# Nanobody variants against putative pterin-4-alpha-carbinolamine dehydratase

Target sequence: MVHKLTSEERKTRLERLPQWSAVPGRDAIQRSLRFADFNEAFGFMTRVAIKAQEMNHHPEWFNVYNRVDVTLSTHDADGLTERDIELALFIDAVAAHARPAS

Starting nanobody, numbered sequentially along the chain: QVQLQESGGGLVQPGGSLRLSCAASGFIFGYYYMYWVRQAPEKGLEWVSTINYSGTNTYYKDSVKGRFTVSRDNAKNTLYLQMNSLKPEDAAQYYCAKQEFTDDNTGLYFESRGQGTQVTVSS

Folding the sequences together gives this model.
Amino acid sequence: MVHKLTSEERKTRLERLPQWSAVPGRDAIQRSLRFADFNEAFGFMTRVAIKAQEMNHHPEWFNVYNRVDVTLSTHDADGLTERDIELALFIDAVAAHARPAS
Amino acid sequence: QVQLQESGGGLVQPGGSLRLSCAASGFIFGYYYMYWVRQAPEKGLEWVSTINYSGTNTYYKDSVKGRFTVSRDNAKNTLYLQMNSLKPEDAAQYYCAKQEFTDDNTGLYFESRGQGTQVTVSS
């Protein structure tokens, strides 16, 4: 059963995700990350992909060289759910251990 | 530097149509979500439409859904807004805006936008 976050729930959950931005016109969040090089960006995506498959919940994302933009929303709920929050927190943890762009 | 230039506004009667264009330069256009926003006199900026990197996903304010269509041509660095069945409440200065990313998620700030183009709907 997929529960779309209410406005109050969303506000509370997003306080834990200060590096994620709301997407205008969509109940979704985005984060843009830059890494030292392509190998770091791809390594990040690989670790996130494994987690996403384990959760059966996959991000929309865009990658060019060392940049990865990640967008999270739950299609079946037409908005944000706890699955999006869980994956966003995991992404933050993985990103914290990767080498950032100089 | 980022440059956005809107065009295609004008005066139309209720029920009429206009097609707005936004010419982009100074950044890799296809790497960003793009937005249309509008501002009526003495009102704040109002979000109208969002389009993703490739143009495959589009989103609209409820009051314009079914009447407005956003699109992009990444080969020409141009964003479009087809506005049909225009109503007096659609009258506003229309701006295109480039997606901004910051380390701070405190707001939907449309700082990277053009000078705008005026849409006037006769009552």
């Amino acid at each position: 059963m997929v529960h779309k976050l209410t406005s109050e729930e969303r506000k509370t959950r997003l306080e834990r995700l200060p590096q994620w931005s709301a997407v205008p016109g969509r109940d979704a969040i985005q984060r843009s990350l830059r890494f030292a090089d392509f190998n770091e960006a791809f390594g990040f995506m690989t670790r996130v992909a494994i987690k996403a498959q384990e959760m059966n919940h996959h991000p929309e994302w865009f990658n060019v060289y060392n940049r990865v933009d990640v967008t999270l929303s739950t299609h079946d709920a037409d908005g944000l759910t706890e699955r999006d929050i869980e994956l966003a927190l995991f992404i933050d943890a993985v990103a914290a251990h990767a080498r950032p762009a100089s | 530097q980022v440059q956005l230039q809107e065009s295609g506004g004008g005066l139309v009667q209720p029920g009429g149509s206009l097609r707005l264009s936004c010419a982009a330069s100074g950044f890799i256009f296809g790497y960003y979500y793009m937005y249309w926003v509008r501002q009526a006199p003495e009102k704040g900026l109002e979000w109208v439409s969002t389009i993703n990197y490739s143009g495959t996903n589009t989103y609209y304010k409820d009051s314009v859904k079914g009447r407005f269509t956003v699109s992009r041509d990444n080969a020409k660095n141009t964003l479009y807004l087809q506005m049909n069945s225009l109503k007096p409440e659609d009258a506003a200065q229309y701006y295109c805006a480039k997606q901004e990313f910051t380390d701070d998620n405190t707001g939907l700030y449309f700082e990277s936008r053009g000078q705008g183009t005026q849409v006037t709907v006769s009552s």

All structures and binding effects described here are computed predictions, not laboratory measurements.

## CDR3 and CDR1

What does N105G/L108H, a pair of swaps in the binder's CDR3, do?

Result: Predicted affinity rises, and this design becomes the running best. The pose shifts. N105 only grazed the target, whereas G105 forms a backbone-to-backbone hydrogen bond with target S32. H108 gives up the leucine's contacts with target A22 and P24, but binder Y109 takes up both, and the G107 backbone bonds to target S21. Glycine's flexibility may let the loop settle against the strand, though neither swap is tested alone.

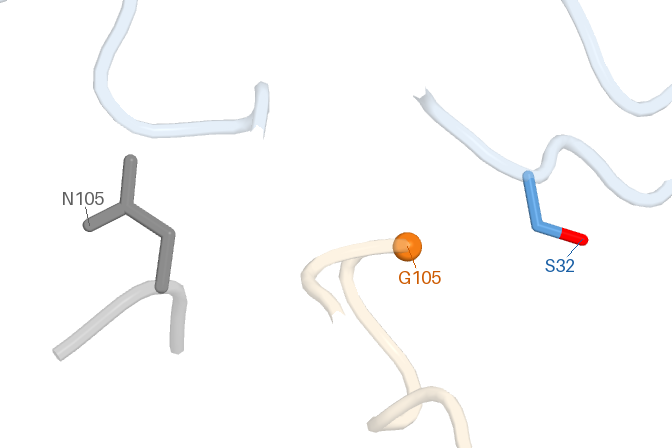
N105G near target S32, with the old binder overlaid on the new pose (old residue gray, new orange, target blue). Here and below, any dashes link polar atoms that lie close in one sampled model; the text follows the consensus of the predictions, so the two can differ.

How does Y33F in CDR1 fare?

Result: It is expected to hurt, so Y33 stays. Both rings rest against target V23. The hydroxyl is the only difference between them, but the contacts do not explain why it matters.

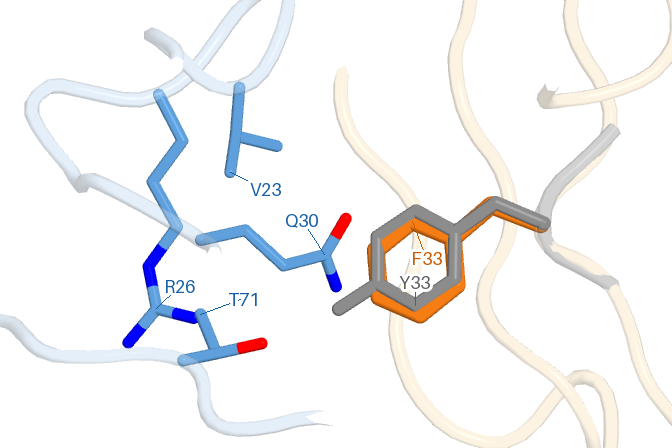
Y33F with target V23, R26, Q30 and T71.

What happens next door with Y32E?

Result: Computed binding is about level, and the running best stands. The tyrosine only brushes target R67 here, while glutamate forms a salt bridge with it. Binder Y33 and Y59 gain hydrogen bonds to target R26, but Q99 and Y109 lose theirs to target Q30 and A22. These changes may cancel out.

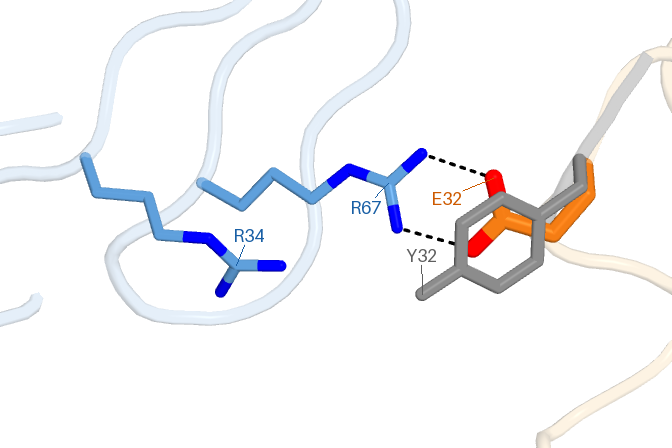
Y32E with target R34 and R67.

Back in CDR3, what is the effect of Y109V?

Result: Predicted affinity falls, and Y109 is retained. The tyrosine lies against target P24 and hydrogen-bonds to the backbone of target A22; the shorter valine makes no lasting contact. Binder G105 and G107 also lose their backbone bonds to the target, suggesting that the tyrosine steadies the loop.

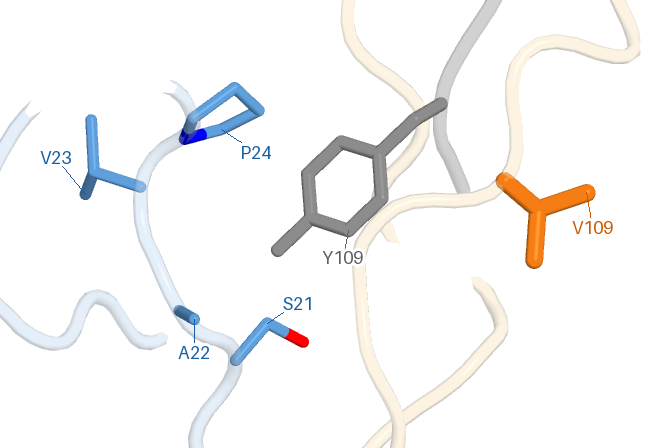
Y109V with target S21, A22, V23 and P24.

## CDR2 and CDR3 on the target's strands and loop

What comes of Y53W/D104Y, in CDR2 and CDR3 respectively?

Result: This design is expected to be a much weaker binder and is set aside. Y53 touches target F62 and hydrogen-bonds to target D69; the bulkier tryptophan keeps only the F62 contact. Binder position 104 stays peripheral, while G105 and G107 lose their backbone bonds to the target. Either swap could be responsible.

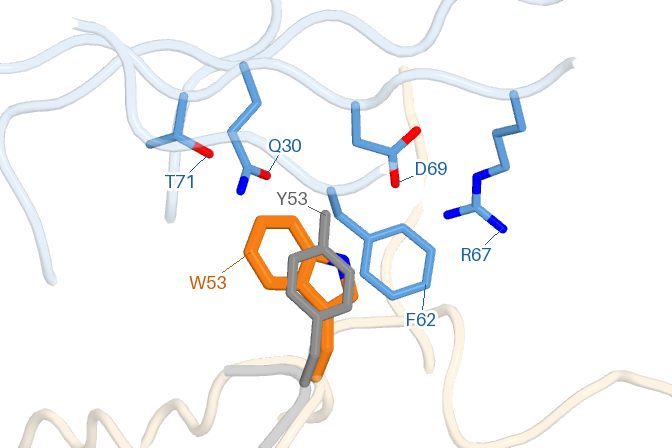
Y53W with target Q30, F62, R67, D69 and T71.

How does CDR2 respond to Y59W?

Result: Predicted affinity is essentially unchanged, and Y59 remains. Either ring lies against target R26. Aromatic faces pair well with arginine, which may make the two interchangeable here.

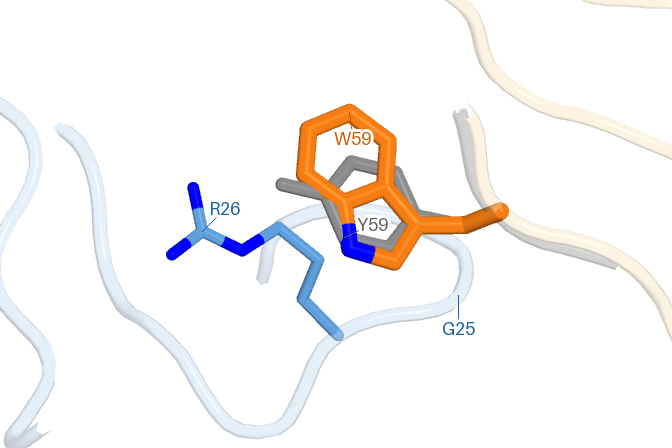
Y59W with target G25 and R26.

What does Y53F/D104S do?

Result: Computed binding goes down sharply, so neither swap is kept. Phenylalanine preserves the contact with target F62 but has no hydroxyl to bond with target D69. S104, like the aspartate, only skims the surface, and binder Y59 gains a contact with target G25. The missing hydrogen bond is a plausible cause, although D104S may contribute.

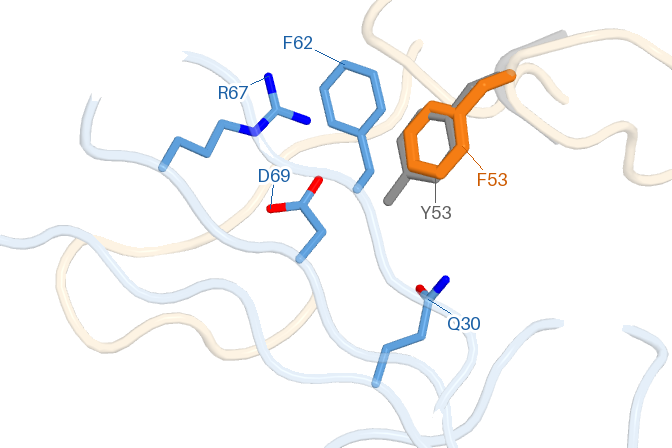
Y53F with target Q30, F62, R67 and D69.

What about T50A, at the start of CDR2?

Result: It is computed to be strongly unfavorable, and T50 stays. Threonine hydrogen-bonds to the backbone of target P24, which alanine's methyl group cannot do. Binder Y33 also leaves target V23, and Y109 trades its bond to target A22 for one to Q30. The threonine probably helps align the binder on this target loop.

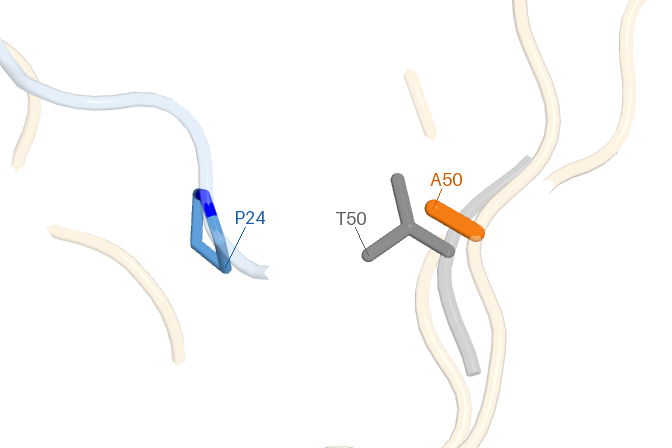
T50A with target P24.

What happens with G107I in CDR3?

Result: It is expected to help, and I107 joins the running best. The backbone bond to target S21 survives, and the new side chain nestles against target S21 and Q30. Binder Y59 gains contact with target G25, while Y33 and F101 ease away from target V23 and Q30. Isoleucine seems to cover surface that glycine leaves bare.

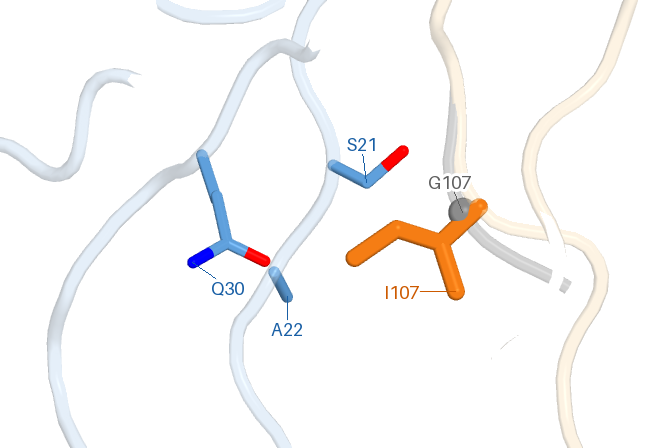
G107I with target S21, A22 and Q30.

How does T56S in CDR2 compare?

Result: Computed binding holds about steady, leaving the running best as it is. Neither residue contacts the target consistently, so the lost methyl group probably has little to do at the interface.

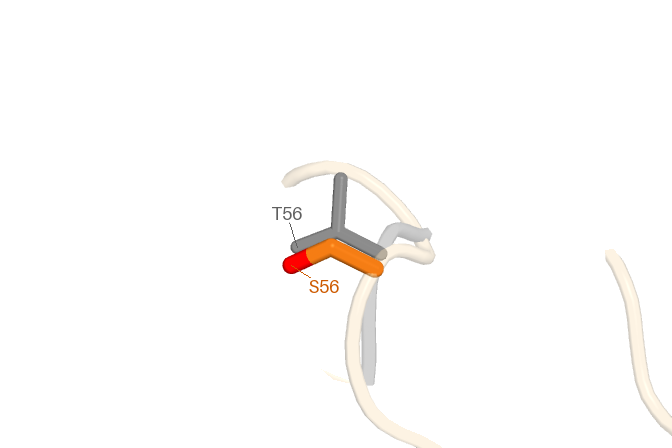
T56S, with no target residue near enough to draw.

What is the effect of Y53R?

Result: Predicted affinity falls steeply, and Y53 is kept. Arginine still touches target F62 and forms a salt bridge with target D69 in place of the tyrosine's hydrogen bond. However, it also brings positive charge close to target R67. Repulsion and loss of the ring may outweigh the salt bridge, so a charge is best judged against all its neighbors.

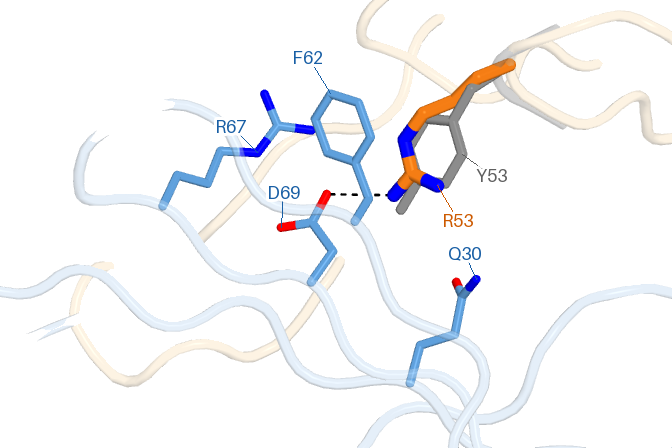
Y53R with target Q30, F62, R67 and D69.

## CDR1, its neighboring loops and the rim

What follows from Y33L/Y53F, spanning CDR1 and CDR2?

Result: The pair is expected to hurt badly and is dropped. Beforehand, Y33 lightly touches target V23, Q30 and T71, and Y53 engages target F62 and D69. The new design cannot be placed reliably on the target, so its contacts are unknown. Losing the Y53 hydroxyl may contribute, but the two effects cannot be separated.

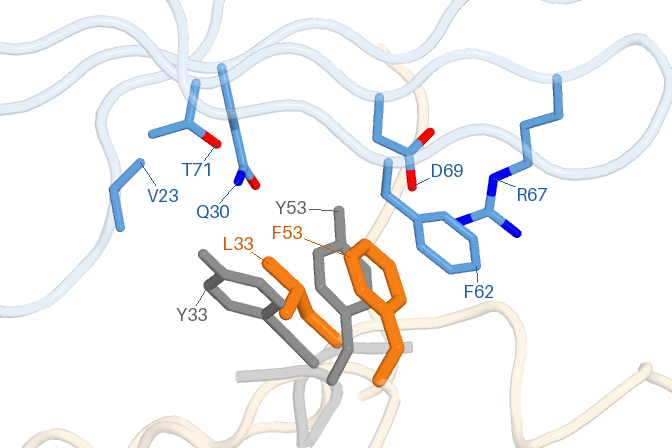
Y33L/Y53F with target V23, Q30, F62, R67, D69 and T71.

What does E111A do, near the end of CDR3?

Result: Computed binding goes down, so E111 stays. Neither residue has a lasting target contact. Elsewhere, binder Y32, Q99 and T106 lose contacts with target R67, Q30 and Q19, while binder F101 and D104 gain some. The effect may be indirect, through the shape of the loop.

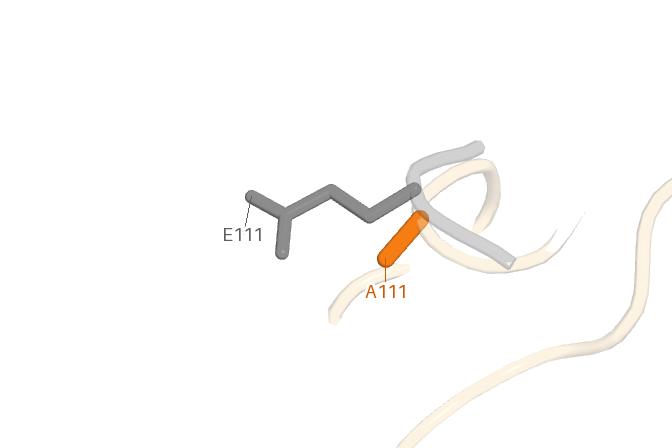
E111A, with no target residue near enough to draw.

How does H108K in CDR3 fare?

Result: It is computed to be favorable, and K108 enters the running best. Neither histidine nor lysine engages the target consistently, so the contacts leave this gain unexplained.

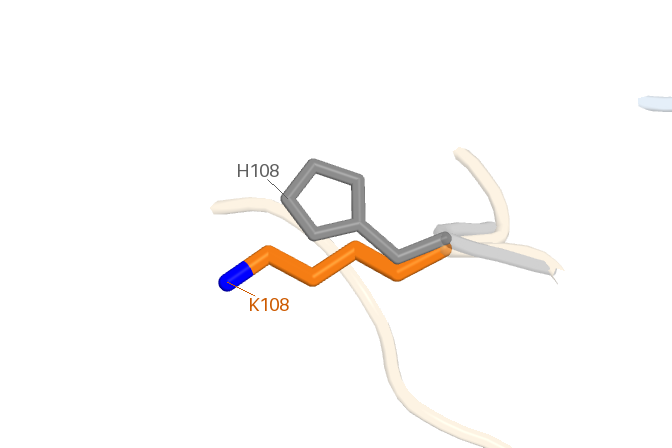
H108K, with no target residue near enough to draw.

What happens with Y31V/I107F, in CDR1 and CDR3?

Result: This design is expected to be a weaker binder and is not carried forward. Valine keeps the backbone bond to target R67 and the contact with F62, but loses the tyrosine's reach to target V64. F107 keeps its backbone bond to target S21, while its side chain meets target P24 instead of S21. Either change in fit could account for the decline.

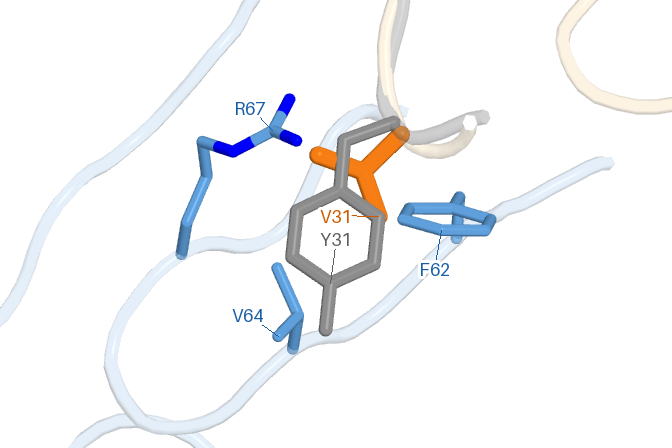
Y31V with target F62, V64 and R67.

What is the effect of Y32Q in CDR1?

Result: Predicted affinity falls a long way, and Y32 remains. In the running best, its ring lies against target R67, which glutamine hardly reaches. CDR3 contacts also change: T106 leaves target Q19, and the I107 side chain moves from target S21 to Q30 and S32. Since Y32E is about neutral in an earlier background, R67 may need either a ring or an opposite charge, and glutamine offers neither.

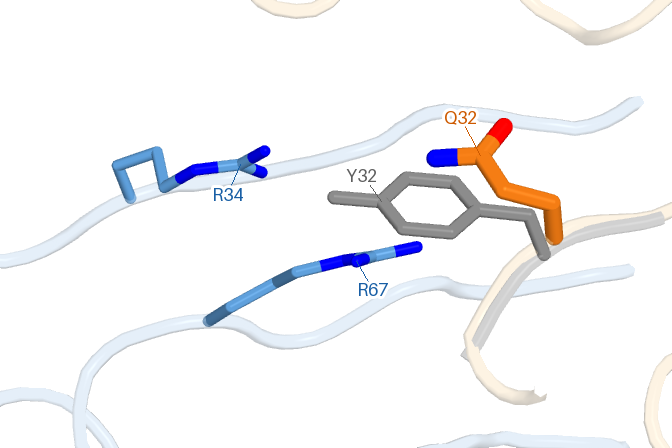
Y32Q with target R34 and R67.

## The whole interface

The best design overall carries N105G/G107I/L108K relative to the start and is expected to be a much stronger binder. Its interface is predicted with confidence.

Final sequence: QVQLQESGGGLVQPGGSLRLSCAASGFIFGYYYMYWVRQAPEKGLEWVSTINYSGTNTYYKDSVKGRFTVSRDNAKNTLYLQMNSLKPEDAAQYYCAKQEFTDDGTIKYFESRGQGTQVTVSS

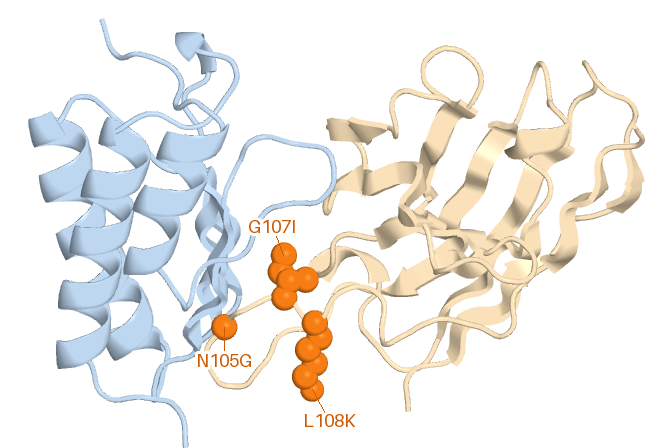
The final complex, with the target pale blue, the binder pale orange and side chains that differ from the start as orange spheres.

On the target's strands, the predictions favor binder tyrosines: Y31 across target F62 and V64, Y32 against target R67, and Y53 with its ring on target F62 and its hydroxyl at D69. Binder Q99 adds a hydrogen bond to target Q30, and F101 covers target S32 and D69.

Around target P24, G25 and R26, they favor a hydrogen-bonding threonine at binder position 50 amid the aromatic Y35, W47, Y59, Y109 and F110, with tryptophan tolerated at 59. In CDR3, the preferred combination is flexible G105 and branched, hydrophobic I107, whose backbones bond to target S32 and S21, along with K108.

The predictions argue against removing the hydroxyl at binder position 33 or 50, shrinking Y109 to valine, placing glutamine at 32 or trimming E111 to alanine. Replacing Y53 looks especially risky: every design that does so, alone or with another swap, has far lower predicted affinity.